The target is a DUF3617 domain-containing protein from Hyphomonas.

Target sequence: MRRLVIGALCIVLTGHASGQEAITVNKGSWETTLSMVPELTMFGVRQDIDPEFEFTTECWASEEDTRLDVDTIGIDNCDVLDSRGSDNHLSFDLSCTMDDIELVGDALIVVAPDRNSLQGSMIIEGEAESVSIRMIGLFSGHKTGACTG

Starting nanobody, numbered sequentially along the chain: QVQLVESGGGLVQPGGSLRLSCAASGFTPGIKIMAWFRQAPGKEREGVSWLNVNSGSTTYVDSVKDRFTISRHNANNTVYLQMNMLKPEDTAIYYCAAVNFNFRASDWSFKTYWGQGTQVTVSS

All structures and outcomes here are computed predictions, with no laboratory measurement behind them.

## Step 1: Val99Leu

Is predicted binding worse or better with Val99Leu? Far worse, so the starting design remains the running best. Both side chains at this CDR3 position rest against target Met42. Elsewhere, binder Phe103 loses target Ile49 and binder Phe110 loses target Leu40, which may outweigh new hydrogen bonds to target Asp100.

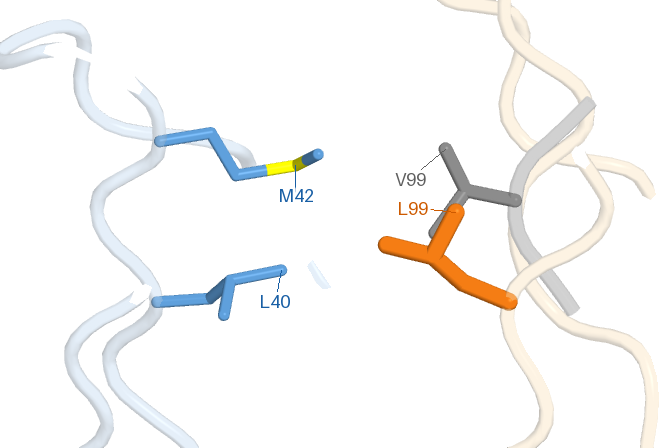
Val99Leu, with the old side chain gray, the new one orange, and target Leu40 and Met42 blue. These views use one predicted model apiece and draw its polar contacts as dashes; the discussion ignores those that don't recur across predictions.

## Step 2: Ser57Asp

Would the Ser57Asp variant bind more weakly than the running best, or more strongly? More weakly, by prediction, so serine stays. This CDR2 serine grazes target Asp48, whereas aspartate finds no steady partner, perhaps because the negative charges repel.

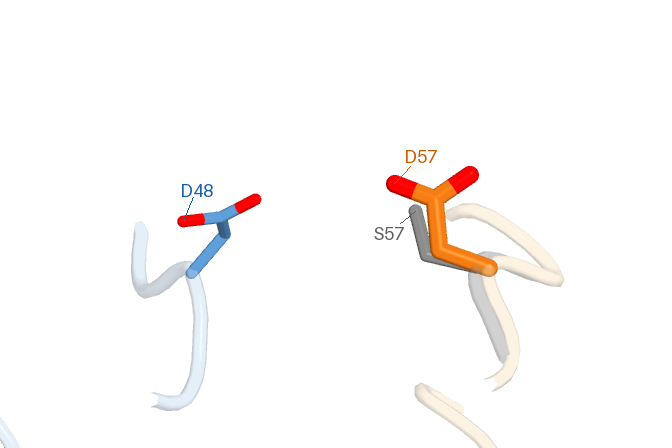
Ser57Asp with target Asp48.

## Step 3: Phe103Ala

Is modelled binding lower or higher after Phe103Ala? Higher, and this becomes the running best. In CDR3, alanine keeps target Pro38 and Met135, gives up Ile49, Met98 and Ile133, and adds Glu52. Binder Phe101 meanwhile trades target Ile49 for Pro38, Ile133 and Met135. Removing one ring seems to let its neighbour settle into that hydrophobic patch.

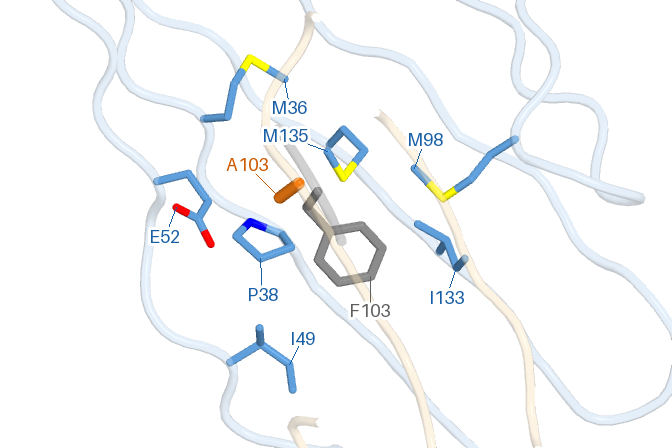
Phe103Ala with target Pro38, Ile49, Glu52, Met98, Ile133 and Met135.

## Step 4: Phe101Leu

How, does Phe101Leu change binding? It erodes predicted binding and is dropped. The CDR3 ring spans target Pro38, Leu40, Met98, Ile133 and Met135, while leucine reaches only Pro38 and Ile49. Being hydrophobic is apparently not enough to cover this patch.

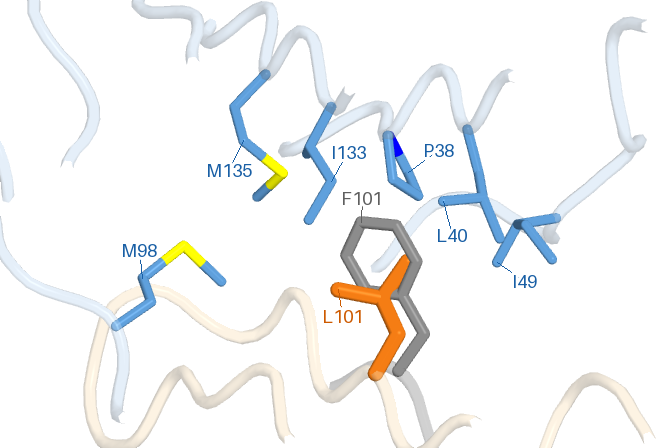
Phe101Leu with target Pro38, Leu40, Ile49, Met98, Ile133 and Met135.

## Step 5: Ser109Asp

If Ser109Asp were the only difference from the running best, would binding remain the same? Yes, roughly, according to the prediction, and serine is kept. This CDR3 serine only brushes target Met98 and Asp99. Aspartate brings a like charge near that Asp99, yet the possible repulsion carries no evident cost.

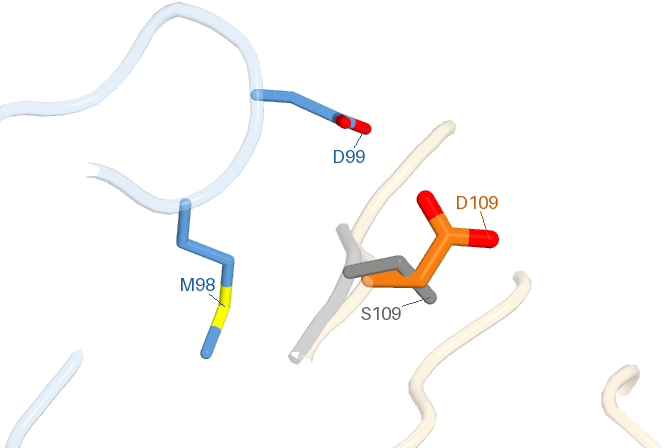
Ser109Asp with target Met98 and Asp99.

## Step 6: Val99Tyr

Is computed binding worse or better with Val99Tyr? Neither; it is about unchanged, and valine stays. Tyrosine keeps target Met42 and extends to Val131, but other contacts are traded: binder Ile33, for instance, gains target Met42 and loses Ile49. The gains and losses may cancel.

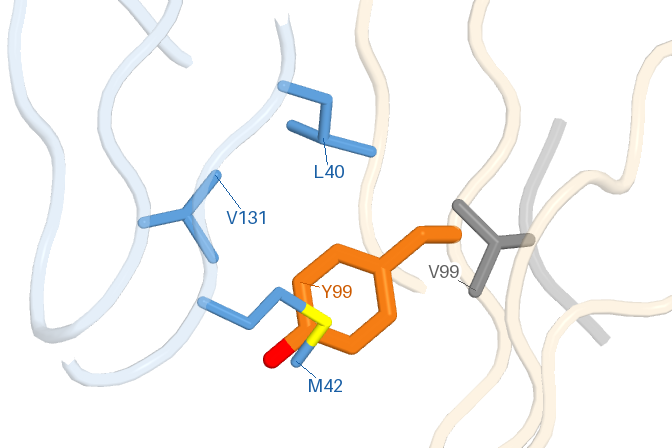
Val99Tyr with target Leu40, Met42 and Val131.

## Step 7: Phe110Arg

Would the Phe110Arg variant bind more weakly than the running best, or more strongly? Much more weakly, the prediction says, so it is set aside. In CDR3, arginine retains target Met98, Val131 and the backbone hydrogen bond to Asp99, and adds a salt bridge to Asp100. However, it loses the ring's contacts with target Leu40, Ile101 and Ile133, and a charge pair probably cannot repay that nonpolar packing.

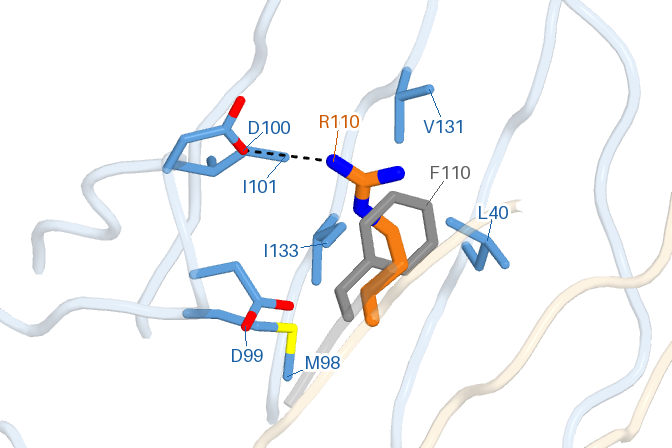
Phe110Arg with target Leu40, Met98, Asp99, Asp100, Ile101, Val131 and Ile133.

## Step 8: Phe101Met

Is predicted binding lower or higher after Phe101Met? Lower, so phenylalanine stays. Methionine holds target Pro38, Leu40 and Ile133 but misses Met98 and Met135, and binder Phe110 loses its backbone hydrogen bond to target Asp99. As with leucine, the likely lesson is that a broad, flat ring fits better here.

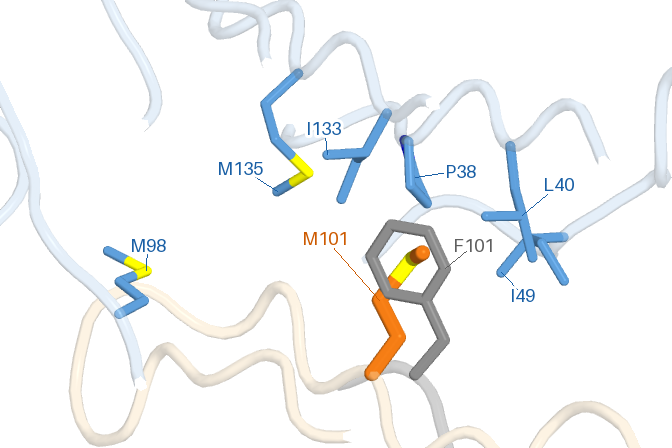
Phe101Met with target Pro38, Leu40, Met98, Ile133 and Met135.

## Step 9: Phe110Tyr

What, briefly, does Phe110Tyr do to binding? It boosts modelled binding and joins Phe103Ala in the running best. Tyrosine preserves the ring's contacts with target Leu40, Met98, Ile101, Val131 and Ile133, plus the backbone hydrogen bond to Asp99. Binder Trp108 gains a hydrogen bond to the backbone of target Thr97, so the benefit may be indirect.

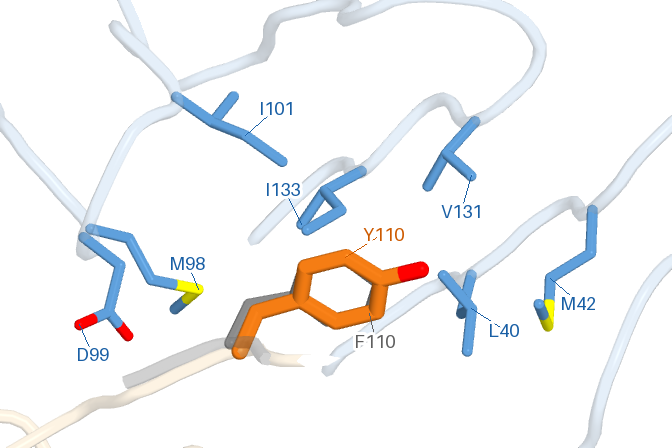
Phe110Tyr with target Leu40, Met98, Asp99, Ile101, Val131 and Ile133.

## Step 10: Asn102Lys + Tyr110His

If Asn102Lys + Tyr110His were all that differed from the running best, would binding remain the same? No, it is predicted to fall sharply, and neither is kept. In CDR3, Asn102 skims target Glu52 and Met98, and lysine skims only Met98. Histidine, smaller and more polar than tyrosine, loses target Leu40 and Ile101. That echoes arginine at this position, though the two substitutions cannot be judged separately.

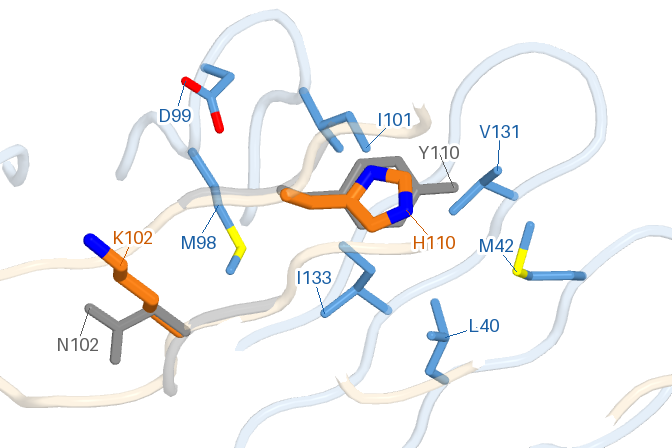
Asn102Lys + Tyr110His with target Leu40, Met98, Ile101, Val131 and Ile133.

## Step 11: Asn102Asp

Is binding expected to be worse or better with Asn102Asp? Worse, so asparagine stays. Aspartate still grazes target Met98 but no longer Glu52, and binder Arg104 loses its packing against target Glu54. An added negative charge may sit poorly near these glutamates.

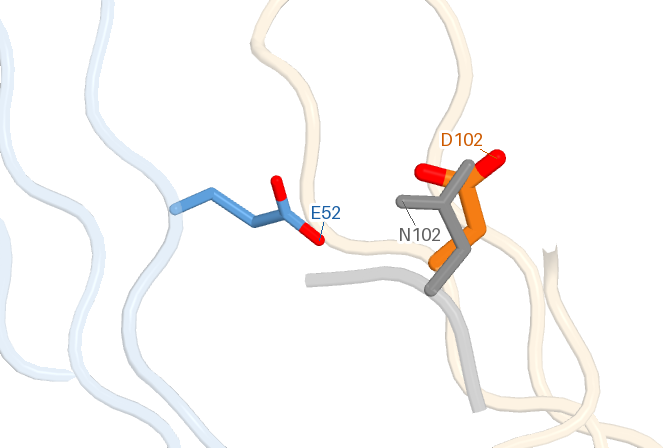
Asn102Asp with target Glu52.

## Step 12: Thr112Leu

Would the Thr112Leu variant bind more weakly than the running best, or more strongly? Probably neither; the predictions are roughly equal, and threonine remains. This CDR3 residue lies at the fringe of target Met42, and leucine adds only a glancing contact with Val131, probably burying too little surface to matter.

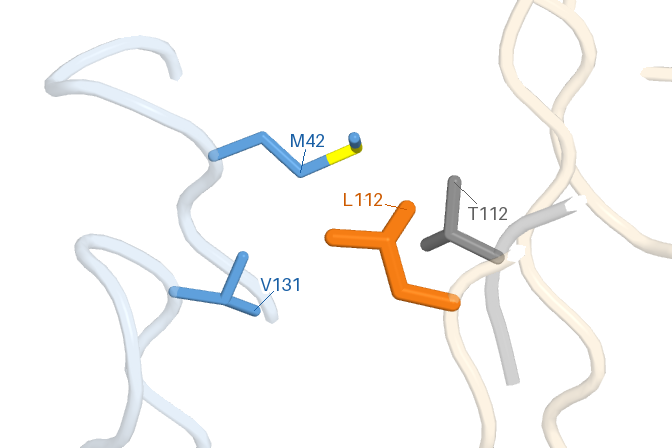
Thr112Leu with target Met42 and Val131.

## Step 13: Ser109Thr

Is computed binding lower or higher after Ser109Thr? Lower, and the running best stands. Both residues merely brush target Met98 and Asp99, which explains little. Binder Ala105 loses target Met36, and binder Trp108 its hydrogen bond to target Thr97, so threonine's branch may shift the loop.

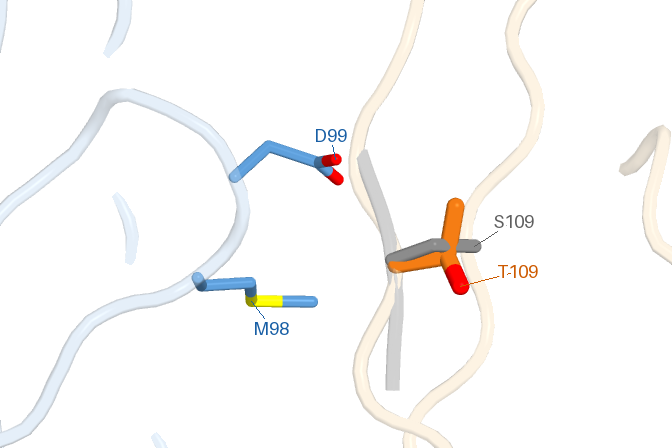
Ser109Thr with target Met98 and Asp99.

## Step 14: Val99Ile + Phe101Tyr

How, in short, does Val99Ile + Phe101Tyr change binding? It severely erodes predicted binding, and both are discarded. Isoleucine meets target Met42 as valine does. Tyrosine keeps target Pro38, Met98 and Met135 but exchanges Leu40 and Ile133 for Ile49. Its hydroxyl may suit this nonpolar patch poorly, although neither substitution is tested alone.

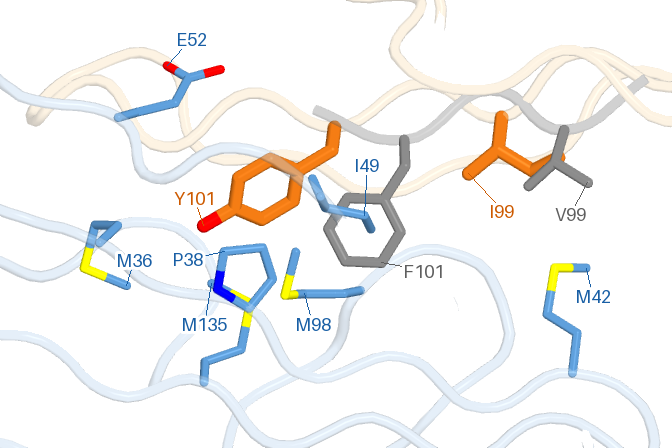
Val99Ile + Phe101Tyr with target Pro38, Met42, Ile49, Met98 and Met135.

## Step 15: Trp108Met + Ser109Arg

If only Trp108Met + Ser109Arg separated a variant from the running best, would binding remain the same? No, it is predicted to increase, and both CDR3 substitutions are carried forward. Methionine keeps tryptophan's contacts with target Cys96, Met98, Ile124 and Met135, sheds Met36, Ile75, Cys78 and the Thr97 hydrogen bond, and forms a backbone hydrogen bond to Asn77. Arginine makes a salt bridge with target Asp99, which serine scarcely reaches. That pairing plausibly helps, but the credit cannot be divided.

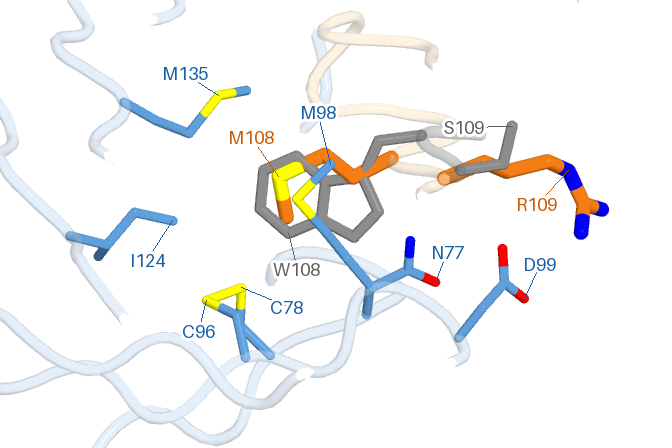
Trp108Met + Ser109Arg with target Asn77, Cys96, Met98, Asp99, Ile124 and Met135.

## Step 16: Ile33Val

Is modelled binding worse or better with Ile33Val? Neither; it is essentially unchanged, and isoleucine stays. The shorter CDR1 side chain loosens its contacts with target Gln47 and Ile49, while binder Lys32 picks up that Ile49, possibly compensating.

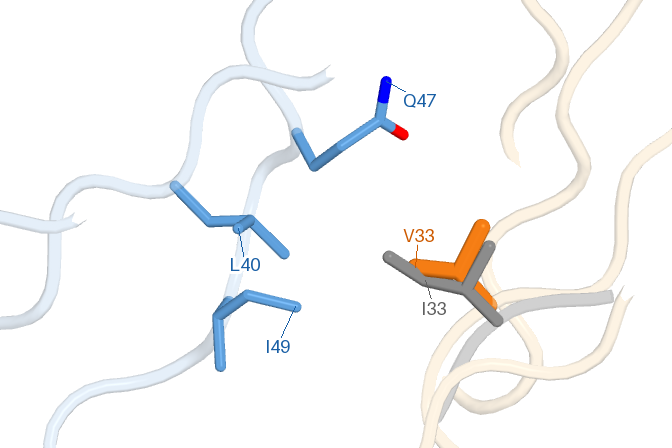
Ile33Val with target Leu40, Gln47 and Ile49.

## Step 17: Val99Leu

Would a Val99Leu variant now bind more weakly than the running best, or more strongly? Probably neither; predicted binding is about level, so valine remains. Leucine only grazes target Leu40 and Met42, whereas valine packs against Met42. The same substitution is very costly in step 1, suggesting that its effect depends on the surrounding loop.

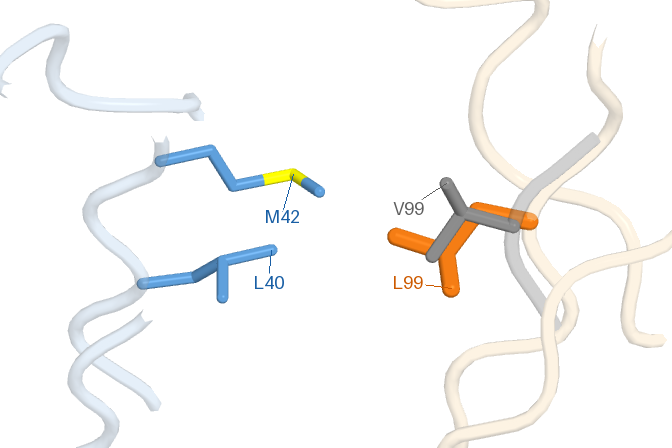
Val99Leu with target Leu40 and Met42.

## What does this target want?

The best design overall carries Phe103Ala + Trp108Met + Ser109Arg + Phe110Tyr. It is predicted to bind far better than the start, with a confidently modelled interface.

Final sequence: QVQLVESGGGLVQPGGSLRLSCAASGFTPGIKIMAWFRQAPGKEREGVSWLNVNSGSTTYVDSVKDRFTISRHNANNTVYLQMNMLKPEDTAIYYCAAVNFNARASDMRYKTYWGQGTQVTVSS

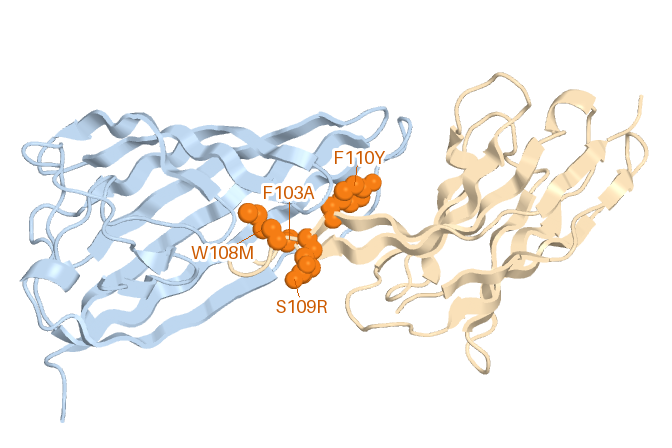
The final complex, with the target pale blue, the binder pale orange, and side chains that differ from the start as orange spheres.

The predictions favor a CDR3 that covers the target's hydrophobic strands, around Pro38, Met98, Ile133 and Met135. On the binder, that means phenylalanine at 101, a small alanine beside it at 103, and a six-membered aromatic ring at 110, preferably tyrosine. Methionine at 108 and arginine at 109 are favored as a pair.

Positive charges meet the target's acids: binder Arg109 pairs with target Asp99, and binder Arg104 with target Glu52 and Glu54. Binder Phe37, Trp50, Asn52 and Thr59 hold the target's stretch from Met42 to Asp48, though these, like Arg104, are never varied.

The predictions disfavor leucine or methionine at binder position 101, arginine at 110, aspartate at 57 or 102, and threonine at 109. Extra bulk at 99 or 112 brings no predicted gain, and leucine at 99 can cost a great deal, depending on its neighbours.